# Reading a charged, grooved surface: binder changes against a DUF3140 domain-containing protein

How does a small helical protein hold a surface that is greasy in one place and strongly charged in the next? The target here, an actinomycete DUF3140 domain-containing protein, poses that problem. Its site offers methionine, valine and phenylalanine side chains that favor nonpolar partners, ringed by many acids and a few bases that punish a misplaced charge. Every structure and every effect on binding described here comes from a prediction model; none has been measured in a laboratory.

Target sequence: MAESHVSDELWEEFHAVVNMTSRELADWMVVEASDGGTAVAPDSPELEVGEQVVQILGKRRTDLTPDDIDTMRHVVEQVRTVRGDEPEPEAYDDDVRRMLMSFGHDPLKPAEA

Starting binder, 64 residues: SKEREERRIFAKIYARVWKLYSKELSLKQNEKFFKIFLSRFKEGFLEELKNEKTTKKIFLEVKQ

The predicted pose of the binder on its target:
């Protein structure tokens, strides 16, 4: 059985890496779907990861499901690994930036609260 | 600096491969694909990851 409660650590890490609002991310997912594919892949019944993140951002912490927690963990791991500690804007070509944005992270966004 | 350059190359290759395959994989399969890809990079096999045949093999393995 997947974890039924999100840890404080994962909660904080997720909200640190997801720096796009749910509105920004939802808008991005519409653009991405128009640009290269369907909103839902024919071979997979799952929502895109970015769409799952939008749903997670709209839930209370206590309403997160085990599947939501798995998604949050995946997002944190992917963003941390792909982004790393890279400060240079030129490292984020279209493919890298688009991938990160599909996880809710825009590497070119200012880091202000 | 070489470490930073290789990480940039890894990120670009992985993002391209993610674009090709991620929609055909479940969340768990995407996680497995990512971990295999990262493991190969950490083992020093970055040049092999540039090869489309190598990335397709990894995809087919996780799709199983």
């Amino acid at each position: 059985m997947a974890e039924s409660h999100v840890s404080d650590e994962l909660w904080e890490e997720f909200h640190a890496v997801v720096n796009m609002t749910s509105r920004e991310l939802a808008d991005w997912m519409v653009v991405e779907a128009s640009d290269g594919g369907t909103a839902v892949a024919p071979d997979s019944p799952e929502l895109e990861v970015g769409e799952q993140v939008v749903q997670i951002l709209g839930k209370r912490r206590t309403d997160l499901t085990p599947d939501d927690i798995d998604t949050m963990r995946h997002v944190v791991e992917q963003v941390r690994t792909v982004r790393g500690d890279e400060p240079e804007p030129e490292a984020y070509d279209d493919d890298v930036r688009r991938m990160l944005m599909s996880f809710g992270h825009d590497p070119l966004k200012p880091a202000e609260a | 600096s070489k470490e930073r350059e290789e990480r940039r190359i890894f990120a670009k290759i992985y993002a391209r491969v993610w674009k090709l395959y991620s929609k055909e994989l479940s969340l768990k399969q995407n996680e497995k694909f990512f971990k295999i890809f990262l493991s190969r990079f950490k083992e020093g096999f970055l040049e092999e990851l540039k090869n489309e045949k190598t990335t397709k093999k990894i995809f087919l393995e996780v799709k199983q």

Two binder helices do the work. On helix 1, Trp18 lies against the target's Met99, Ser102 and Phe103, while Arg8 and Lys19 form salt bridges with the target's Glu86 and Asp95. On helix 2, Leu27 and Phe34 meet the target's helical surface around His74 and Gln78. This starting design is the first baseline.

## Trial 1: tyrosine in place of Arg16, isoleucine in place of Val17

Evaluate how tyrosine in place of Arg16, together with isoleucine in place of Val17, affects this binder compared with the baseline.

Prediction: it probably matches the baseline, which stays. On helix 1, Arg16 only grazes the target's Asp95, and Tyr16 does the same. Residue 17 has no lasting target contact either way. Probably little changes because neither side chain carries much of the interface.

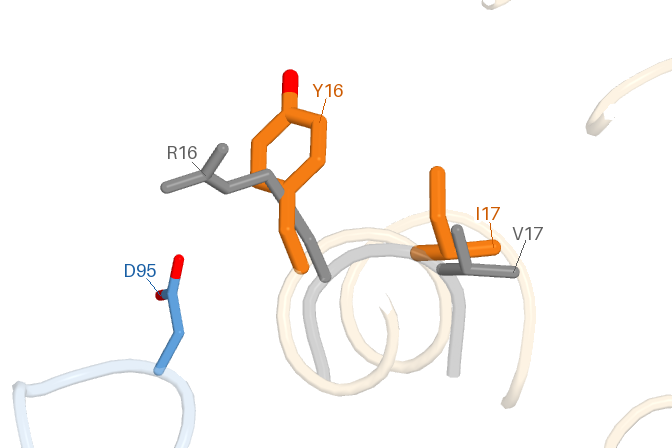
Tyrosine in place of Arg16 and isoleucine in place of Val17, near the target's Asp95; the old side chains are gray, the new ones orange and the target's residues blue. In every panel, a dashed line is a polar contact in that particular model; the discussion ignores those that don't recur across predictions.

## Trial 2: tyrosine in place of Arg7, methionine in place of Ala15, arginine in place of Glu31

Are these three changes, made together, harmful or helpful?

Prediction: harmful, apparently, and by a large margin; the baseline stays. The binder settles in a different pose. Tyr7 now reaches the target's Asp95 and Arg98, Met15 lies against Val49, His74 and Gln78, and Arg31 hydrogen-bonds to the backbone of Thr81. Long Met15 may not fit where small Ala15 sat, but the trial cannot separate the three.

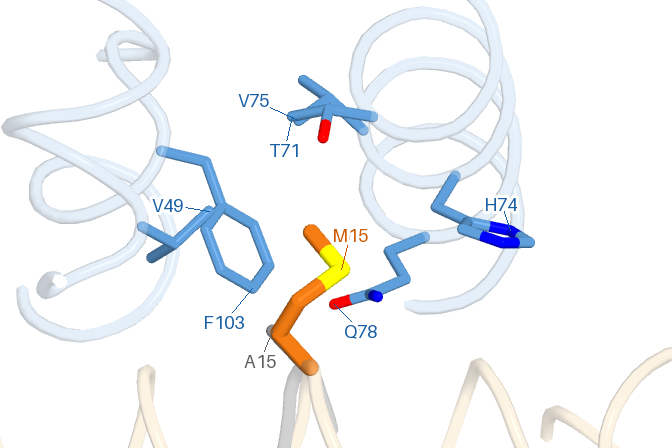
Methionine in place of Ala15, with the old binder laid onto the new pose, near the target's Val49, His74 and Gln78.

## Trial 3: arginine in place of Asn30

Does arginine in place of Asn30 strengthen how the binder holds onto the target?

Prediction: no, binding stays roughly where it was, and so does the baseline. On helix 2, Asn30 brushes the target's His74 and Gln78; Arg30 instead forms a salt bridge with Glu48. The charges match, yet the gain is not felt, perhaps because the new pairing is exposed to water.

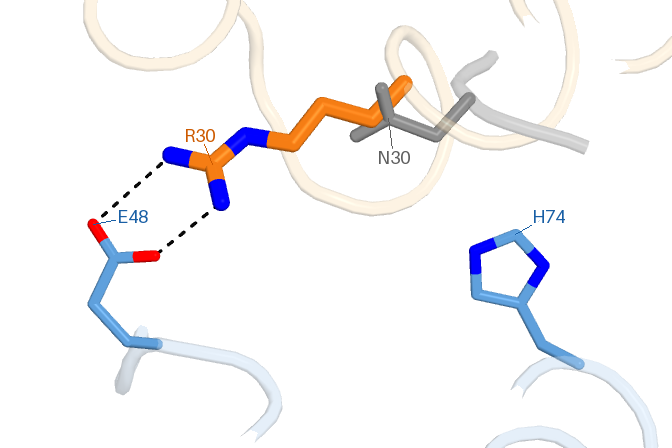
Arginine in place of Asn30, near the target's Glu48 and His74.

## Trial 4: aspartate in place of Ala11, methionine in place of Lys23, phenylalanine in place of Leu27

What happens to binding if we go with all three changes?

Prediction: binding gets much weaker, and the baseline stays. The model finds no reliable placement, so there are no new contacts to read. Before the change, Ala11 lightly touches the target's Val82 and Val96, Lys23 pairs with Glu48, and Leu27 rests on Thr71 and His74. Asp11 would put a charge beside two valines, a plausible but unproven cause.

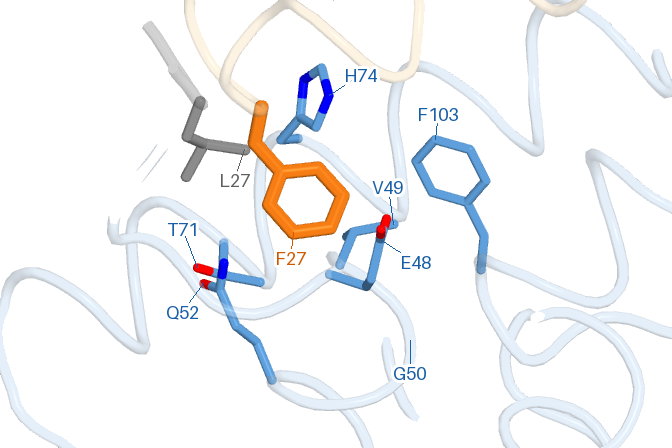
Phenylalanine in place of Leu27, with the variant laid onto the earlier design's pose, near the target's Val49, Thr71 and His74.

## Trial 5: glutamate in place of Ala11, lysine in place of Arg16

Briefly: glutamate in place of Ala11 with lysine in place of Arg16, and binding?

Prediction: impairs it, severely; the baseline stays. Again no dependable pose emerges. Lysine keeps the positive charge at position 16, whereas Glu11 brings a negative one toward the target's valines and near its Asp95. That makes Glu11 the likelier problem, though the pair is not separated here.

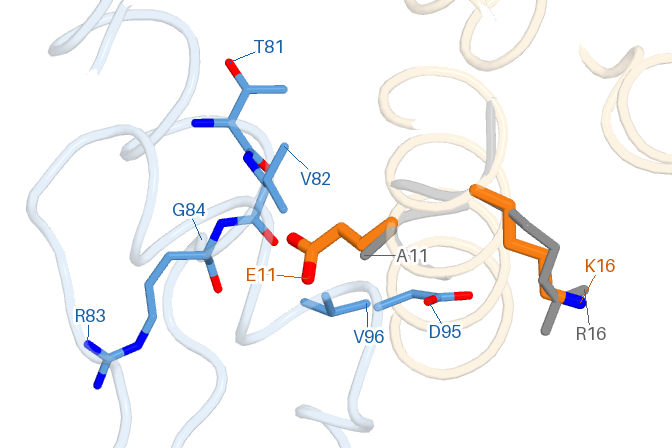
Glutamate in place of Ala11 and lysine in place of Arg16, with the variant laid onto the earlier design's pose, near the target's Val82, Asp95 and Val96.

## Trial 6: tyrosine in place of Arg7, tyrosine in place of Ala11

May I ask you to tell me whether the variant with both tyrosines binds the target less or more avidly than the baseline?

Prediction: far less avidly, so the baseline stays. The pose is lost once more. Arg7 had merely skimmed the target's Thr81 and Gly84, and Ala11 its Val82 and Val96. Tyrosine is much larger than alanine, so crowding at position 11 is a reasonable suspicion.

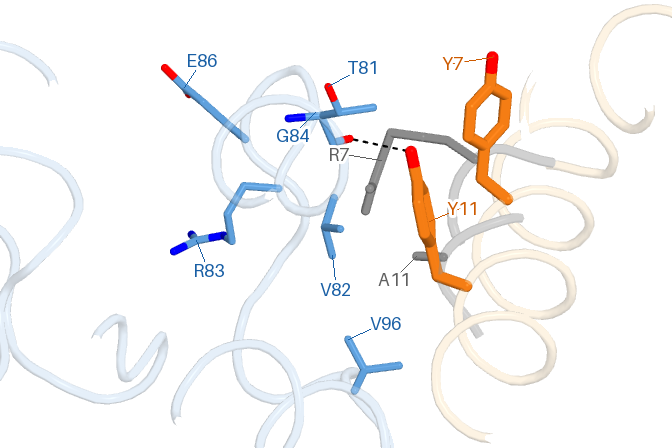
Tyrosine in place of Ala11 and of Arg7, near the target's Thr81, Val82, Gly84 and Val96.

## Trial 7: phenylalanine in place of Arg7

Evaluate how phenylalanine in place of Arg7 affects this binder compared with the baseline.

Prediction: it probably matches the baseline, which stays. Phe7 finds no lasting partner on the target, and Lys19 loses its salt bridge with Asp95. Arg7 had little contact to give up, which may be why its loss costs little.

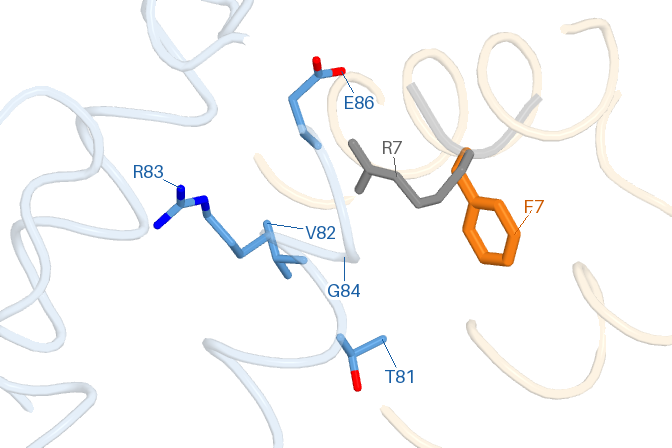
Phenylalanine in place of Arg7, near the target's Thr81, Val82, Arg83 and Gly84.

## Trial 8: glutamate in place of Ala11, phenylalanine in place of Ala15, glutamine in place of Glu31

Is this trio harmful or helpful?

Prediction: harmful, apparently; the baseline stays. The binder shifts to another pose, where Glu11 lies against the target's Met99, Phe15 against Met99 and Phe103, and Gln31 hydrogen-bonds to the backbone of Arg80. Phe15 gains nonpolar neighbors, but its bulk may help to displace the helix. The blame remains shared.

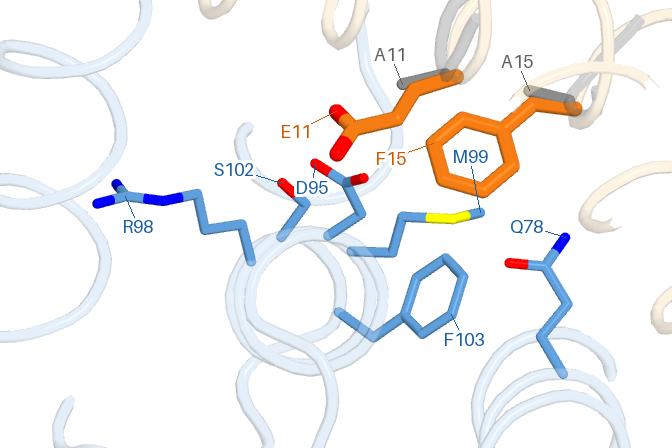
Phenylalanine in place of Ala15 and glutamate in place of Ala11, with the old binder laid onto the new pose, near the target's Met99 and Phe103.

## Trial 9: glycine in place of Ala15, phenylalanine in place of Leu27

Does this pair strengthen how the binder holds onto the target?

Prediction: no, binding stays roughly where it was, and the baseline is kept. Gly15 touches the target's Asp95 and Val96 only lightly. Phe27 keeps its backbone hydrogen bond to Glu46 and adds Val49 to Thr71 and His74. Meanwhile Tyr14 loses its hydrogen bond to Gln78 and its contacts with Val82 and Met99. Gains and losses may cancel.

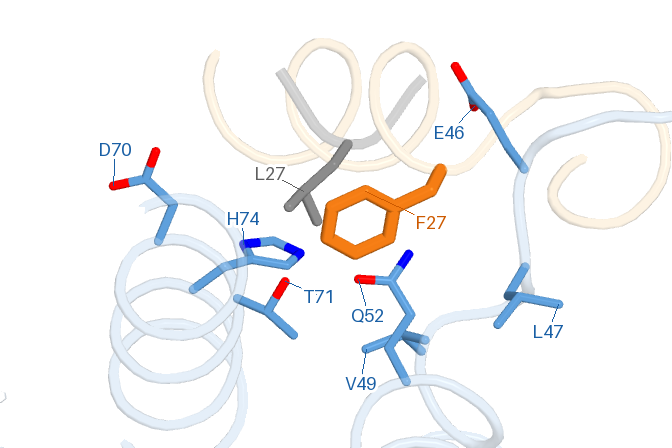
Phenylalanine in place of Leu27, near the target's Glu46, Val49, Thr71 and His74.

## Trial 10: phenylalanine in place of Arg7, lysine in place of Arg16

What happens to binding if we go with these two?

Prediction: nothing really; it is roughly unchanged, and so is the baseline. This time Phe7 lies along the target's Thr81, Val82, Arg83 and Gly84, and Lys16 rests on Asp95. Lys19, however, loses its salt bridge with that same Asp95, which may offset the new contacts.

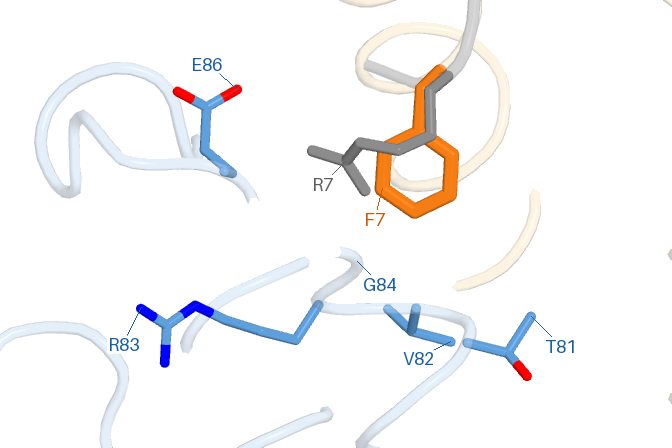
Phenylalanine in place of Arg7, near the target's Thr81, Val82, Arg83 and Gly84.

## Trial 11: serine in place of Lys12, lysine in place of Ala15, tyrosine in place of Arg16

Briefly: these three changes and binding?

Prediction: impairs it, by a wide margin; the baseline stays. No trustworthy pose remains. Lys12 had rested on the target's Asp93 and Val96, and Ala15 on Asp95, Val96 and Met99. Lys15 places a long charged chain close to nonpolar Val96 and Met99, one possible reason among three changes.

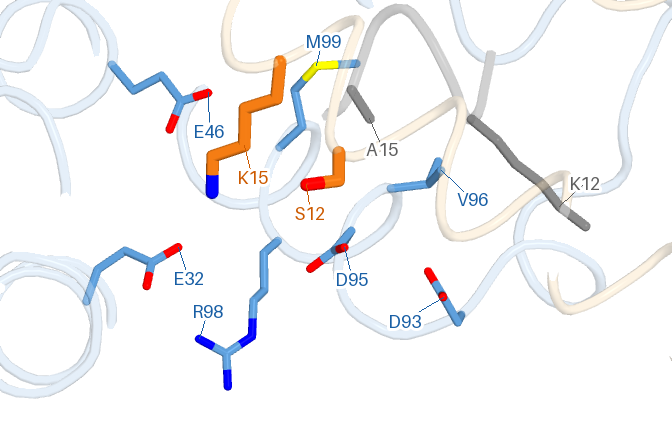
Lysine in place of Ala15 and serine in place of Lys12, near the target's Asp93, Asp95, Val96 and Met99.

## Trial 12: histidine in place of Arg7

May I ask you to tell me whether the histidine variant binds the target less or more avidly than the baseline?

Prediction: more avidly, and it becomes the new baseline. Where Arg7 only skimmed the target, the side chain of His7 hydrogen-bonds to the backbone of Thr81 and Val82 and rests on Arg83. As this is the only change, the gain belongs to it, probably through those polar contacts.

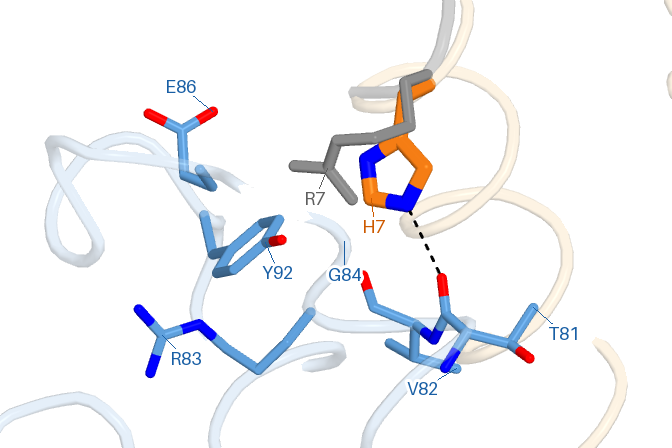
Histidine in place of Arg7, near the target's Thr81, Val82 and Arg83.

## Trial 13: alanine in place of Val17, arginine in place of Glu31, lysine in place of Leu38

Evaluate how these three changes affect this binder compared with the baseline, which now carries His7.

Prediction: it probably outperforms the baseline and replaces it. On helix 2, Glu31 sits near the target's Glu77, a like charge; Arg31 instead hydrogen-bonds to Thr71 and still rests on His74. Lys38 keeps Leu38's contact with Thr81 and adds a salt bridge with Glu77. Residue 17 still touches nothing steadily. Better charge matching is the likely reason, with the credit undivided.

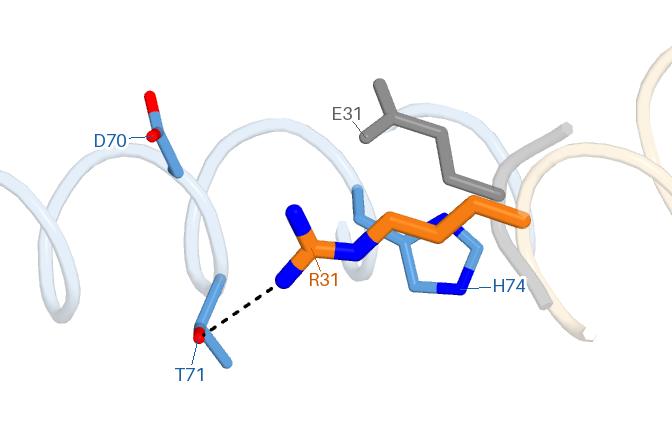
Arginine in place of Glu31, near the target's Asp70, Thr71 and His74.

## Trial 14: arginine in place of His7, lysine in place of Glu61

Is returning arginine to position 7, with lysine in place of Glu61, harmful or helpful?

Prediction: helpful, apparently, and this becomes the baseline. Arg7 now hydrogen-bonds to the backbone of the target's Thr81, as His7 did, and lies against Val82 and Gly84. Residue 61, on helix 4, has no steady target contact before or after. The contacts do not show how the gain divides between the two changes.

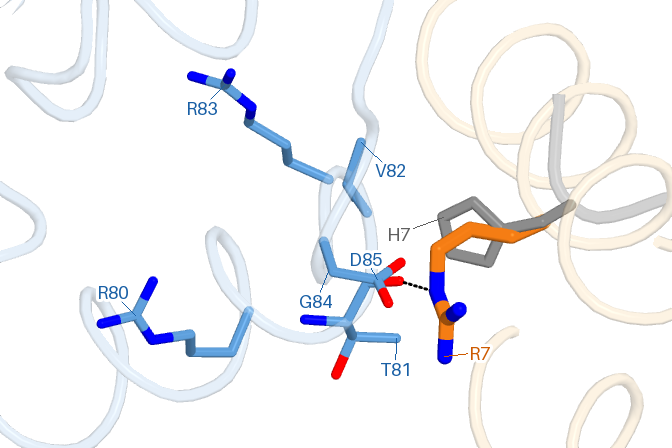
Arginine in place of His7, near the target's Thr81, Val82, Arg83 and Gly84.

## Trial 15: isoleucine in place of Lys23

Does isoleucine in place of Lys23 strengthen how the binder holds onto the target?

Prediction: no, binding gets weaker, and the baseline stays. Lys23, near the end of helix 1, lightly touches the target's Gly36 and Glu48; Ile23 grazes Ser44, Pro45 and Glu46 instead. Elsewhere Arg8 loses its salt bridge with Glu88, while Arg4 gains one with Asp85. Giving up a positive charge beside acids is a likely cost.

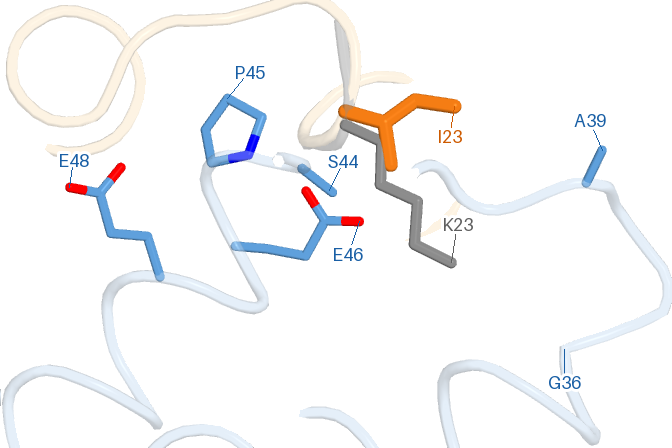
Isoleucine in place of Lys23, near the target's Gly36, Ser44, Pro45, Glu46 and Glu48.

## Trial 16: threonine in place of Ser26, glutamate in place of Arg31

What happens to binding if we go with this pair?

Prediction: binding gets weaker; the baseline stays. Residue 26, in the loop between the helices, brushes the target's Glu46 either way. Glu31 keeps His74 but loses Asp70 and the hydrogen bond to Thr71, and again faces the like charge of Glu77. Charge repulsion is the probable reason, though the pair is untested apart.

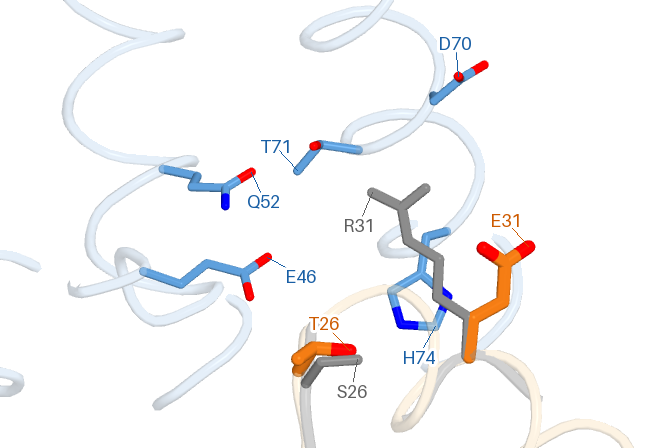
Glutamate in place of Arg31 and threonine in place of Ser26, near the target's Glu46, Asp70, Thr71 and His74.

## Trial 17: tyrosine in place of Arg8

Briefly: tyrosine in place of Arg8 and binding?

Prediction: impairs it; the baseline stays. Arg8 forms salt bridges with the target's Glu86 and Glu88. Tyr8 offers one hydrogen bond to Glu90 instead. Arg7 picks up a salt bridge with Glu86, but apparently not enough to compensate for the positive charge lost from position 8.

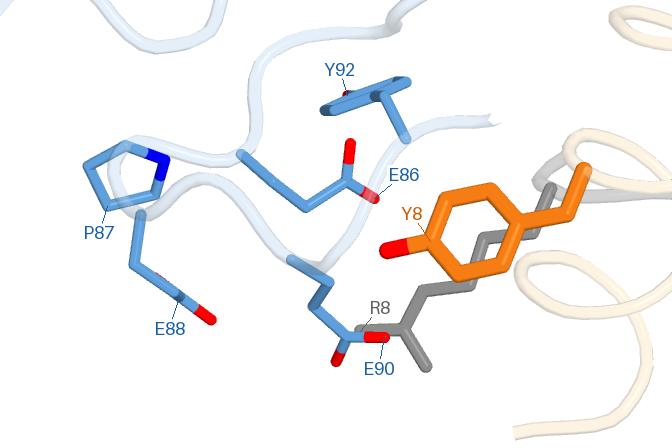
Tyrosine in place of Arg8, near the target's Glu86, Glu88 and Glu90.

## Trial 18: tyrosine in place of Arg8, leucine in place of Ser26, alanine in place of Leu27

May I ask you to tell me whether this triple variant binds the target less or more avidly than the baseline?

Prediction: far less avidly, so the baseline stands. No firm pose survives. Besides the salt bridges of Arg8, the design gives up Leu27, which rests on the target's Glu46, Glu48 and Val49. Alanine offers much less nonpolar surface, which may add to the cost of losing Arg8.

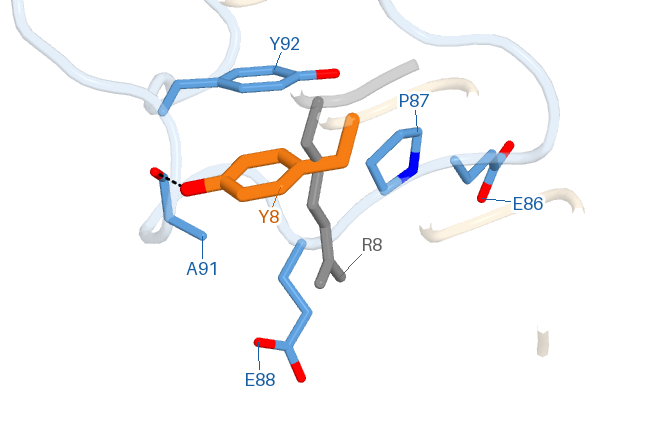
Tyrosine in place of Arg8, near the target's Glu86, Pro87 and Glu88.

## The design that stands at the end

The best design is the one from trial 14. Relative to the start it carries Ala17, Arg31, Lys38 and Lys61, with arginine back at position 7. It is predicted to bind far better than the start, with a confidently modelled interface.

Final binder: SKEREERRIFAKIYARAWKLYSKELSLKQNRKFFKIFKSRFKEGFLEELKNEKTTKKIFLKVKQ

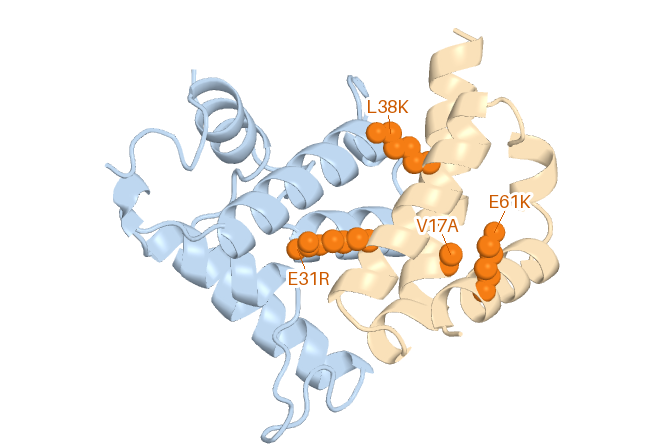
The whole final complex, with the target pale blue, the binder pale orange and the side chains that differ from the start as orange spheres.

## What does this target want from a binder?

The predictions favor positive charge where the target is acidic. Arg8 facing Glu86 and Glu88 has the clearest support, since tyrosine there weakens predicted binding on its own. Lys23 is also worth keeping: isoleucine alone costs affinity in the model. Arg31 and Lys38 suit the surface around Thr71 and Glu77, although their gain came in company, and Arg31 also appears in one failed combination. Charge alone is no guarantee, as Arg30 shows.

Position 7 favors a side chain that hydrogen-bonds to the backbone of Thr81. Histidine does so with a clear predicted gain, and arginine does so in the final design; phenylalanine is merely tolerated.

Where helix 1 lies close to the target, small residues look safest. Every replacement tried for Ala11 (aspartate, glutamate, tyrosine) sits in a losing combination, as do methionine, phenylalanine and lysine at position 15; only glycine at 15 passes without harm. None of these was tested alone, so that is a caution rather than a rule.

Finally, the nonpolar contacts deserve respect. Leu27 can apparently give way to phenylalanine in one pairing, while alanine appears only in a failed trio. Trp18 against Met99 and Phe103, and Phe34 beside His74 and Gln78, were never varied: their contacts suggest value, but no trial tests it.